This site on a BrnT family toxin poses a problem of mixed chemistry. Acidic and basic side chains sit close together along a helical stretch, while the neighbouring strands mingle greasy residues with an arginine. An antibody must accommodate both charges and the nonpolar surface at once.

Target sequence: MRIEYDPSKRQKTLDARGLDFESIVMMFDRFHLIRTDERKDYGEVRYIMLGLLDERPVICVWTPRGDAIRVISMRIADDDEREIYWRELDRSR

Starting antibody Fv: VH: EVQLVESGGGLVQPGGSLRLSCAASEFPISLFAMSWVRQAPGKGLEWVSVILVSGKTYYADSVKGRFTISRDSSKNTLYLQMNSLRAEDTAVYYCARQEFFPFLDYWGQGTLVTVSS VL: DIQMTQPPSPLFASVGDRVTITCRASQSIKRSLAWYQQKPGKAPKLLIYKANKLDSGVPSRFSGSGSETEFTLTISSLQPDDFATYYCQQDLDYPFTFGQGTKVEIK

Co-folded model of the target and the binder:
Amino acid sequence: MRIEYDPSKRQKTLDARGLDFESIVMMFDRFHLIRTDERKDYGEVRYIMLGLLDERPVICVWTPRGDAIRVISMRIADDDEREIYWRELDRSR
Amino acid sequence: EVQLVESGGGLVQPGGSLRLSCAASEFPISLFAMSWVRQAPGKGLEWVSVILVSGKTYYADSVKGRFTISRDSSKNTLYLQMNSLRAEDTAVYYCARQEFFPFLDYWGQGTLVTVSS
Amino acid sequence: DIQMTQPPSPLFASVGDRVTITCRASQSIKRSLAWYQQKPGKAPKLLIYKANKLDSGVPSRFSGSGSETEFTLTISSLQPDDFATYYCQQDLDYPFTFGQGTKVEIK
């Protein structure tokens, strides 16, 4: 899987949050939930993924680019999102 | 634009069977939990069933053992197999996409099932 | 199963009114509650999720509040487009149950 991103935004996110956009590959390998990002008309399909990094729930916004993906943002899940992650994992067993 | 289109409704006798289909466009159904919700004429909404991304299923008690939810990712289609139908199963059946805050964000137009002698 | 109760229908109101619709759960559902609007002959439309979060594109006159067992949907100034039936749904545990609906009708 090829990963694209704005290098400046990747570095800022890594410095501020300790989250590396390259780590999205690991999120796809663990339990994850996806929804379409419909907050705006972005002119492209954007997905919001709730997944796991370093045993912590993480939100990642990404969009398909051919056979690659472009990572737009990444943050630690908030309390509501964290609760949903663990509940849905349990239900999916 | 996301679309869900139900089909397969109709008139059936008590004890009969029907299979409902819900064709999805503009998203892969394999990425989302998918639900059926029904509404008897002039009545409220009743949740029927869900199939999760993992393939795990849940059913309302009123249909458990008689209805089976399934999907075919290659056809991008959700199904509801309804067996041993009863008069109280008469309703418009909606399929809906389930978001991960597990509300139902997109609904189809519905298909009418009438169970009558 | 978690039972959801809404007050008897219909609720009569005039354009410009502040309308409050209540929903009660038979046990705590924390904030795992959604509100849907349905007009005759149409599929339901999501308004509010997680008790108080407004779905994208929903007018700001709609708001939700409550937690645990008592919830409200408020329309701050009723518009002609708001005459509809409103359903609450718990989404904490399967089966995800709906209230019976509250129809808002013109006075």

The prefixes H: and L: mark the binder's heavy and light chains, each numbered sequentially, and residues without a prefix belong to the target. All structures and outcomes here are computed, and none has been checked by experiment. Each candidate is built from, and compared with, the best design so far.

## Tyrosine at H:56

What does H:Lys56Tyr do in CDR-H2, where the lysine hydrogen-bonds to the backbone of Arg93? Predicted affinity is far lower. The tyrosine rests against Ser92 without making that bond, and farther off L:Lys50 trades its salt bridge with Glu83 for one with Asp80. A flexible amine probably reaches the backbone in a way the ring cannot.

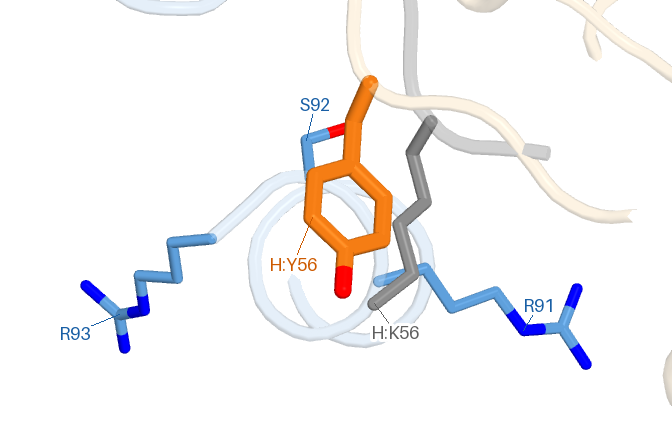
H:Lys56Tyr near Arg91, Ser92 and Arg93, with the old side chain gray, the new one orange and target residues blue. Throughout, dashed lines are the polar contacts of just the one model drawn; the text follows the consensus of the predictions, so the two can differ.

## Aspartate at L:32

The CDR-L1 serine only grazes Arg87, so how does L:Ser32Asp fare? It brings a predicted gain and is carried forward. The aspartate forms a salt bridge with Arg87, which seems to outweigh the cost of lying near the similarly charged Glu83.

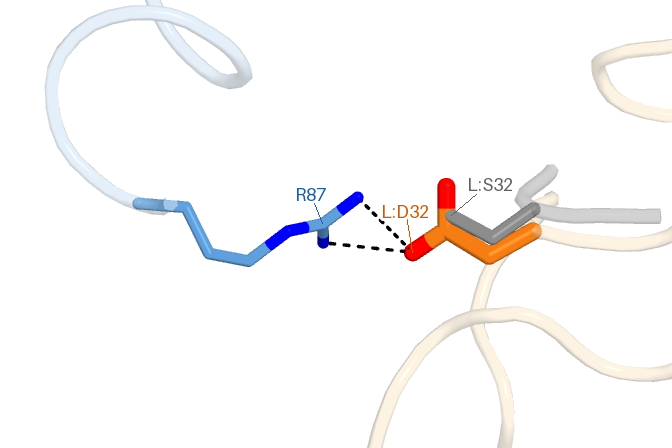
L:Ser32Asp beside Arg87.

## Tryptophan at H:106

What follows from H:Tyr106Trp in CDR-H3, where the tyrosine leans on the loop residue Glu38 and hydrogen-bonds to it? Predicted affinity is about the same, and the tyrosine stays. Tryptophan makes no lasting target contact, while H:Phe32 picks up Tyr47 and H:Arg97 bonds to Thr36. The Glu38 contact may be worth little, or these gains may offset its loss.

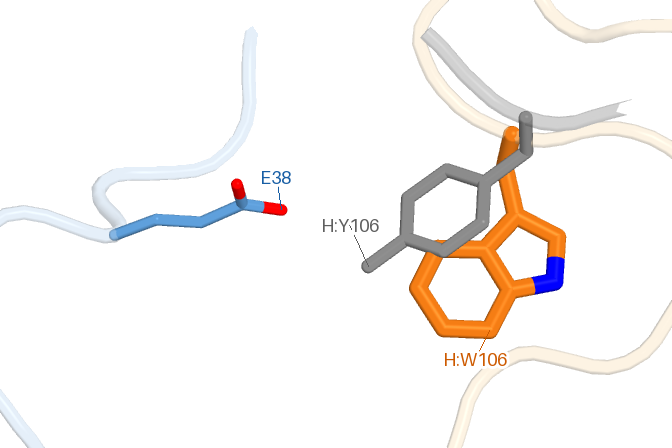
H:Tyr106Trp beside Glu38.

## Glycine at H:101, serine at L:32

H:Phe101 in CDR-H3 lies against Asp80 and Glu81, and L:Asp32 pairs with Arg87. What happens with H:Phe101Gly/L:Asp32Ser? The result is a large predicted loss. Glycine only brushes Ile84 and Arg87, serine gives up the Arg87 bridge, and the L:Lys50 and L:Lys53 bridges to the helix disappear. Removing the ring probably leaves a gap, but the pair also undoes an earlier gain, so the blame cannot go to glycine alone.

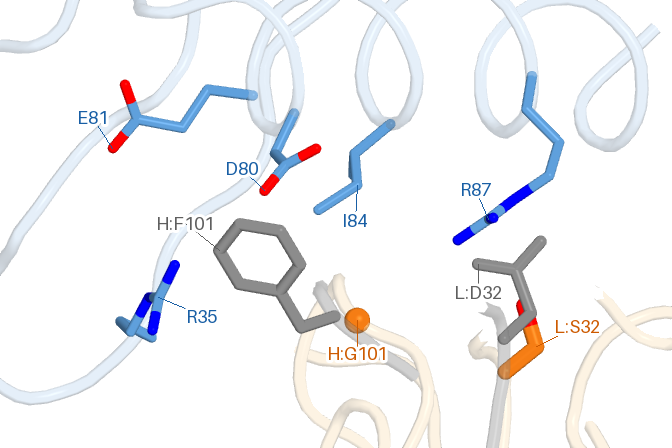
H:Phe101Gly/L:Asp32Ser with Arg35, Asp80, Glu81, Ile84 and Arg87.

## Asparagine at L:94

How does L:Tyr94Asn affect CDR-L3, whose tyrosine rests against Arg91? The edit is expected to reduce affinity. Asparagine hardly reaches the arginine, and likely lacks the broad face that an aromatic ring offers to a long, positively charged side chain.

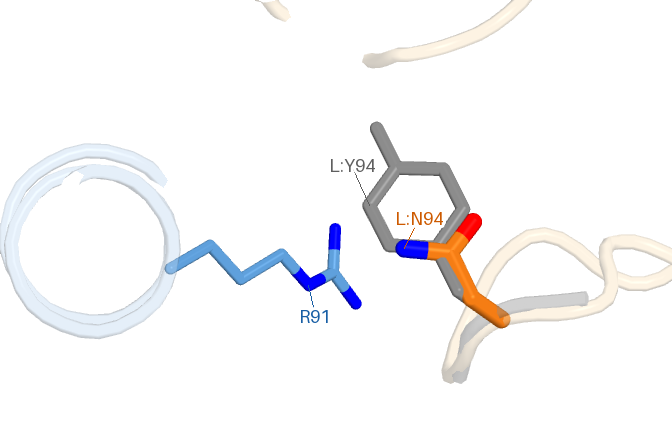
L:Tyr94Asn beside Arg91.

## Aromatics at H:31 and H:104

H:Leu31 in CDR-H1 just skims Ile34, and H:Leu104 in CDR-H3 has no persistent target contact. Where does H:Leu31Tyr/H:Leu104Phe rank? It ranks higher, and both edits join the best design so far. The tyrosine settles against Ile34, Tyr47 and Trp62 on the strands, while the phenylalanine stays off the target. Covering this largely nonpolar patch is a plausible source of the gain, though this candidate cannot separate the edits.

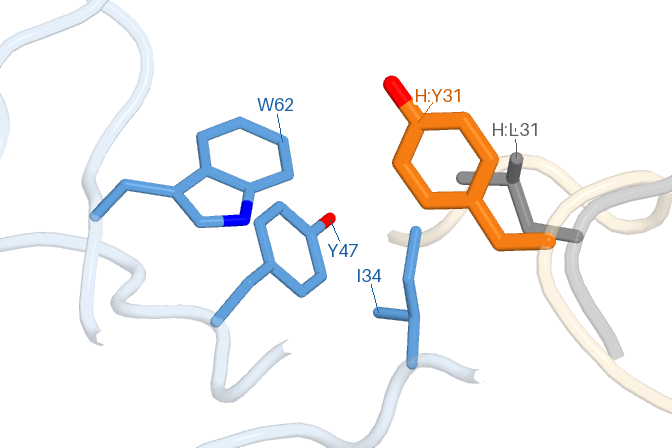
H:Leu31Tyr with Ile34, Tyr47 and Trp62.

## Tryptophan at L:94

What comes of L:Tyr94Trp, another replacement for the tyrosine lying against Arg91? Predicted affinity is much lower. Despite its size, tryptophan makes only glancing contact with the arginine. Since asparagine also loses this contact, the position seems to need tyrosine's particular shape, and aromatic character alone is not enough.

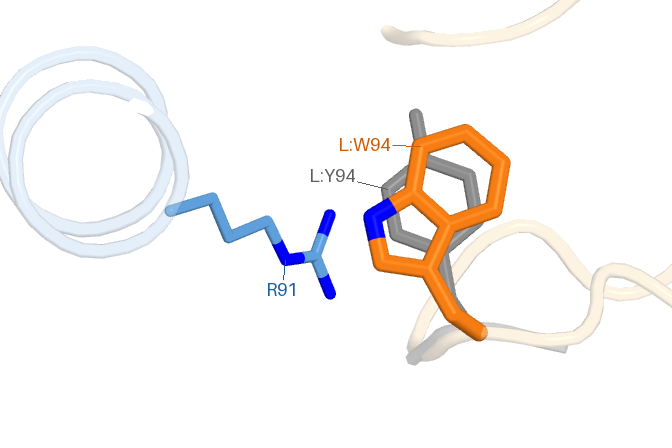
L:Tyr94Trp beside Arg91.

## Isoleucine at H:100, tyrosine at L:50

H:Phe100 in CDR-H3 nestles among Leu33, Arg35, Leu50 and Ile59, while L:Lys50 in CDR-L2 lies against Asp80 and bridges to Glu83. How does H:Phe100Ile/L:Lys50Tyr fare? It ranks far lower. The complex cannot be modelled with confidence, so there are no new contacts to interpret. Losing the ring, the charge or both could be responsible.

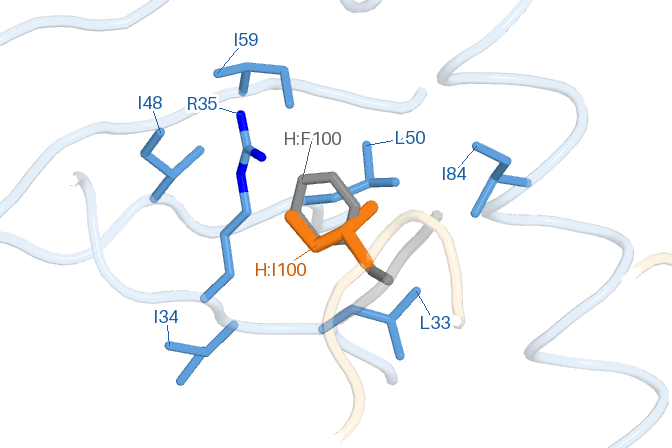
H:Phe100Ile with Leu33, Ile34, Arg35, Ile48, Leu50, Ile59 and Ile84.

## Isoleucine at H:100, tyrosine at L:31

What about H:Phe100Ile/L:Arg31Tyr, which changes the same strand-facing phenylalanine along with a CDR-L1 arginine that bridges to Asp80? The pair is expected to reduce affinity sharply. Isoleucine touches Leu33, Ile34, Arg35 and Leu50 but misses Ile59, tyrosine finds no stable partner, and H:Phe101 loses Asp80 and Glu81. The isoleucine shared with the previous candidate may fill the space poorly, although it is never tested alone.

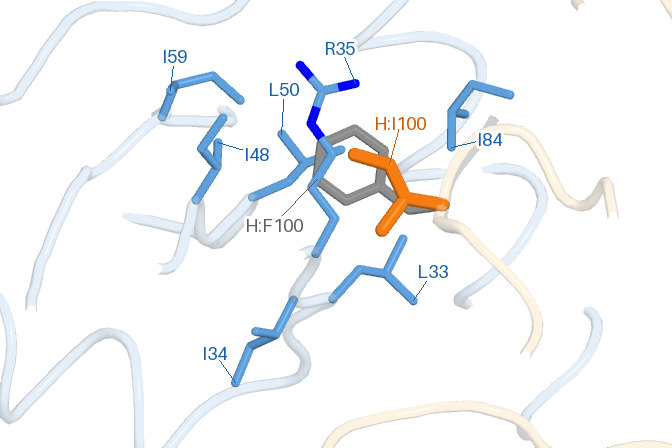
H:Phe100Ile among Leu33, Ile34, Arg35, Ile48, Leu50, Ile59 and Ile84.

## Threonine at H:32

The phenylalanine at H:32 in CDR-H1 covers Ile34 and Arg35, so what does H:Phe32Thr do? It gives a predicted loss. Threonine makes only faint contact with either residue, probably because it is too short to cover this part of the strand.

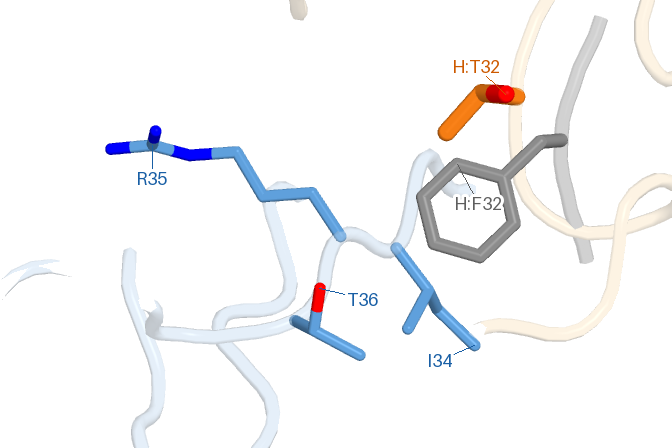
H:Phe32Thr with Ile34, Arg35 and Thr36.

## Lysine at H:106, glutamate at L:30

H:Tyr106 hydrogen-bonds to Glu38, and L:Lys30 in CDR-L1 bridges to Glu83. What is the effect of H:Tyr106Lys/L:Lys30Glu? The ranking is essentially unchanged, and neither edit is kept. The new lysine forms a salt bridge with Glu38, and the glutamate forms one with Arg87 while sitting near the negative charge of Glu83. These may be even trades, or one edit may mask the other.

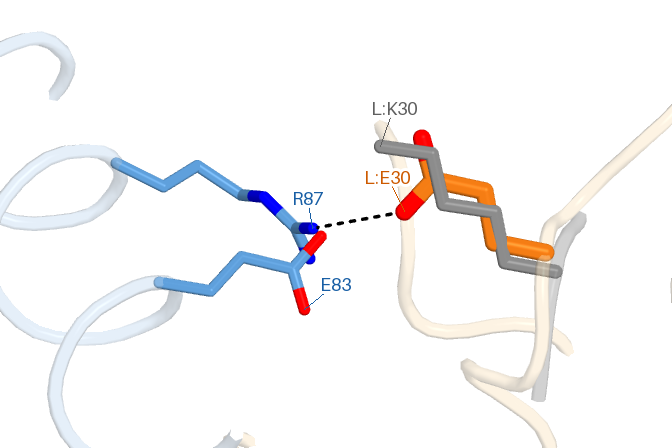
L:Lys30Glu with Glu83 and Arg87.

## Tyrosine at H:99

What happens under H:Glu99Tyr in CDR-H3, where glutamate lies along Arg35 and forms a salt bridge with it? The predicted loss is large. No reliable binding arrangement emerges, so the contacts offer no explanation, but a bulky, neutral ring would be unable to balance the arginine's charge.

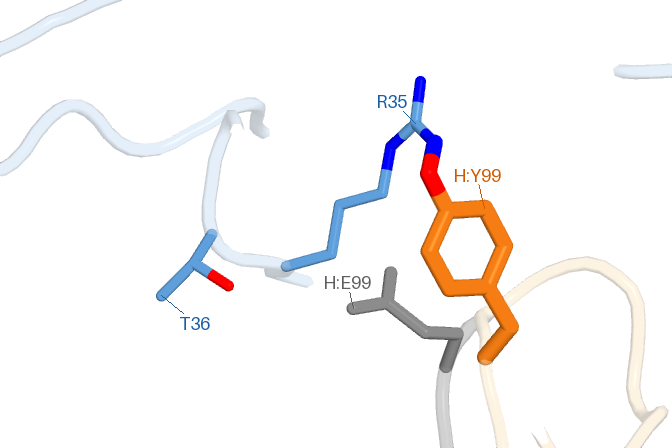
H:Glu99Tyr with Arg35 and Thr36.

## Leucine at H:99

How does H:Glu99Leu fare in place of the same partner of Arg35? It ranks far lower, again without a trustworthy model of the complex. Leucine is much closer to glutamate in size, which points to the missing charge as the likelier problem.

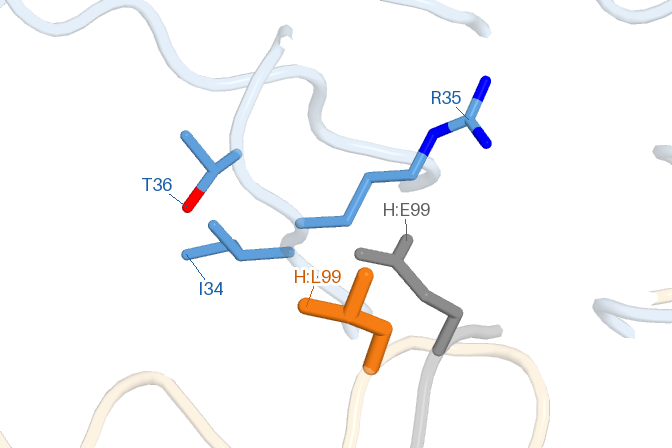
H:Glu99Leu with Ile34, Arg35 and Thr36.

## Aspartate at H:99

And what of H:Glu99Asp, which shortens the side chain bridging to Arg35? Predicted affinity is higher, and the edit is carried forward. Aspartate keeps both the close contact and the salt bridge. Elsewhere, L:Ser56 gains a hydrogen bond to the Glu38 backbone and L:Leu92 meets Arg87. The shorter acid may let the antibody seat more snugly while still pairing with the arginine.

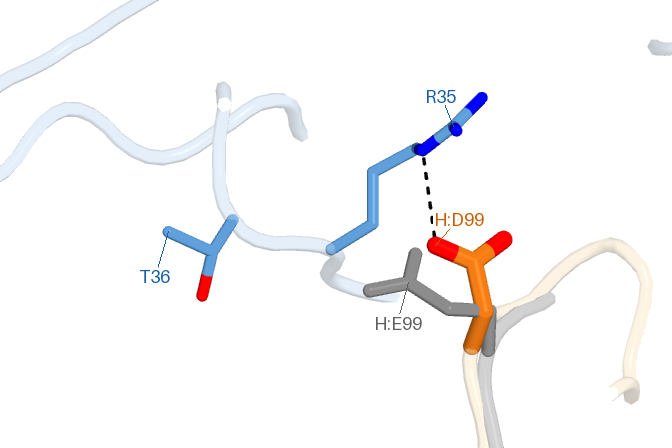
H:Glu99Asp with Arg35 and Thr36.

## Leucine at H:101

What does H:Phe101Leu do where the ring now spans Asp80, Glu81 and Ile84? This candidate ranks lower. Leucine retains only Ile84, while L:Arg31 and L:Lys50 lose their contacts with Asp80. The broad ring probably covers the helix more fully and helps hold neighbouring residues against it.

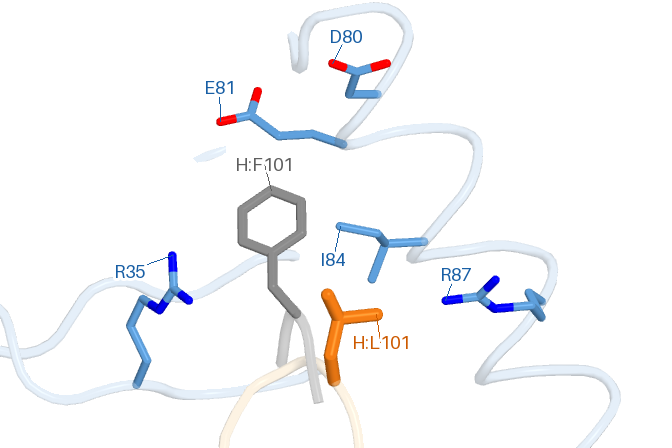
H:Phe101Leu with Arg35, Asp80, Glu81, Ile84 and Arg87.

## Lysine at L:31

L:Arg31 forms a salt bridge with Asp80, so how does L:Arg31Lys compare? Predicted affinity hardly moves, and arginine is retained. Lysine has no consistent target contact, which suggests that this bridge is dispensable, perhaps because L:Lys53 also pairs with Asp80.

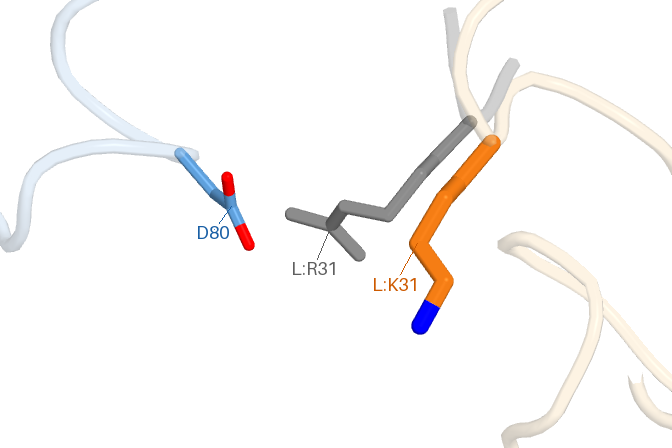
L:Arg31Lys beside Asp80.

## Isoleucine at H:31

What follows from H:Tyr31Ile, given that the tyrosine touches Ile34, Tyr47 and Trp62? The edit is expected to reduce affinity. Isoleucine keeps Ile34 but, like the original leucine, falls short of both aromatic residues. Because H:Phe104 is still present, this comparison supports a contribution from the tyrosine itself, probably through its reach across the patch.

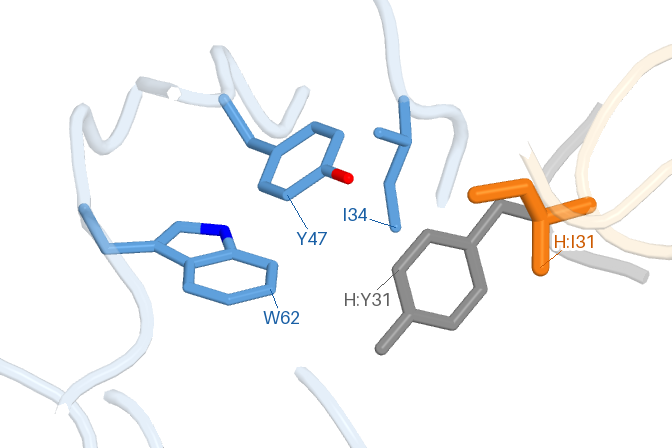
H:Tyr31Ile with Ile34, Tyr47 and Trp62.

## Glutamate at L:32

How does L:Asp32Glu fare where aspartate bridges to Arg87 close to Glu83? It ranks about level, so aspartate stays. Glutamate preserves the bridge and also lies against Arg87, still near Glu83, while the contacts of H:Leu52 with Arg91 and H:Phe101 with Glu81 are lost. Charge seems to matter more than length here.

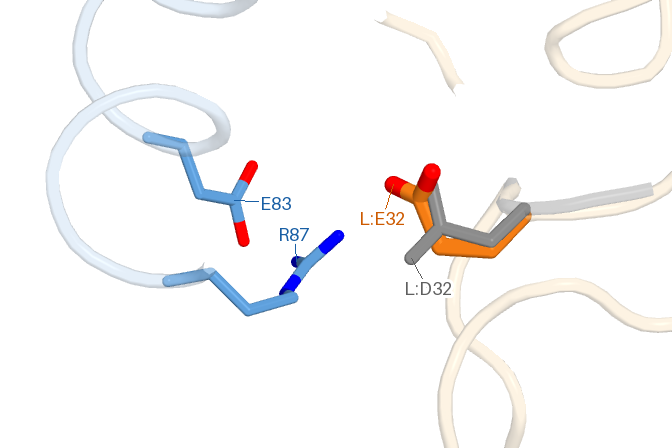
L:Asp32Glu with Glu83 and Arg87.

## What the predictions favor

The best design overall carries H:Leu31Tyr/H:Glu99Asp/H:Leu104Phe/L:Ser32Asp. Its predicted affinity is far higher than that of the starting antibody, and its interface is modelled with confidence.

Final design: VH: EVQLVESGGGLVQPGGSLRLSCAASEFPISYFAMSWVRQAPGKGLEWVSVILVSGKTYYADSVKGRFTISRDSSKNTLYLQMNSLRAEDTAVYYCARQDFFPFFDYWGQGTLVTVSS VL: DIQMTQPPSPLFASVGDRVTITCRASQSIKRDLAWYQQKPGKAPKLLIYKANKLDSGVPSRFSGSGSETEFTLTISSLQPDDFATYYCQQDLDYPFTFGQGTKVEIK

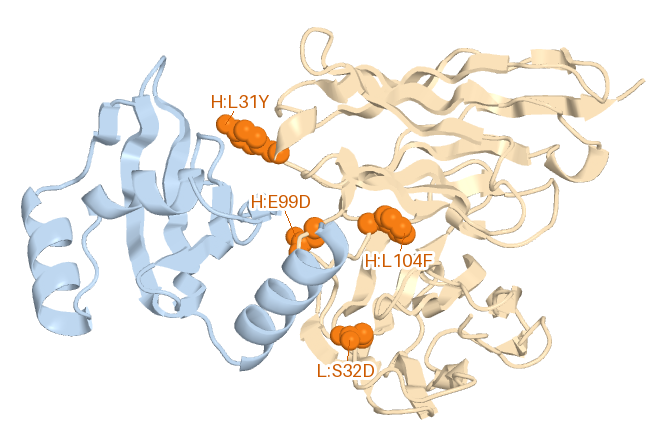
The whole final complex, with the target pale blue, the binder pale orange and side chains that differ from the start as orange spheres.

The predictions favor acids facing the target's Arg35 and Arg87. At H:99, aspartate does better than glutamate against Arg35, whereas either acid serves at L:32 against Arg87.

They also favor aromatic rings over the strands and helix: H:Tyr31 across Ile34, Tyr47 and Trp62, H:Phe32 over Ile34 and Arg35, H:Phe101 along Asp80, Glu81 and Ile84, and L:Tyr94 against Arg91. H:Phe100, by Leu33 and Leu50, looks worth keeping, though the evidence comes only from paired edits. Lysine is preferred to tyrosine at H:56, where it reaches the Arg93 backbone. H:106 and L:31 appear more tolerant, and the value of H:Phe104 remains untested on its own.

The changes to avoid, on these predictions, are neutral residues at H:99, smaller side chains in place of the interface rings, and larger rings at H:56 or L:94.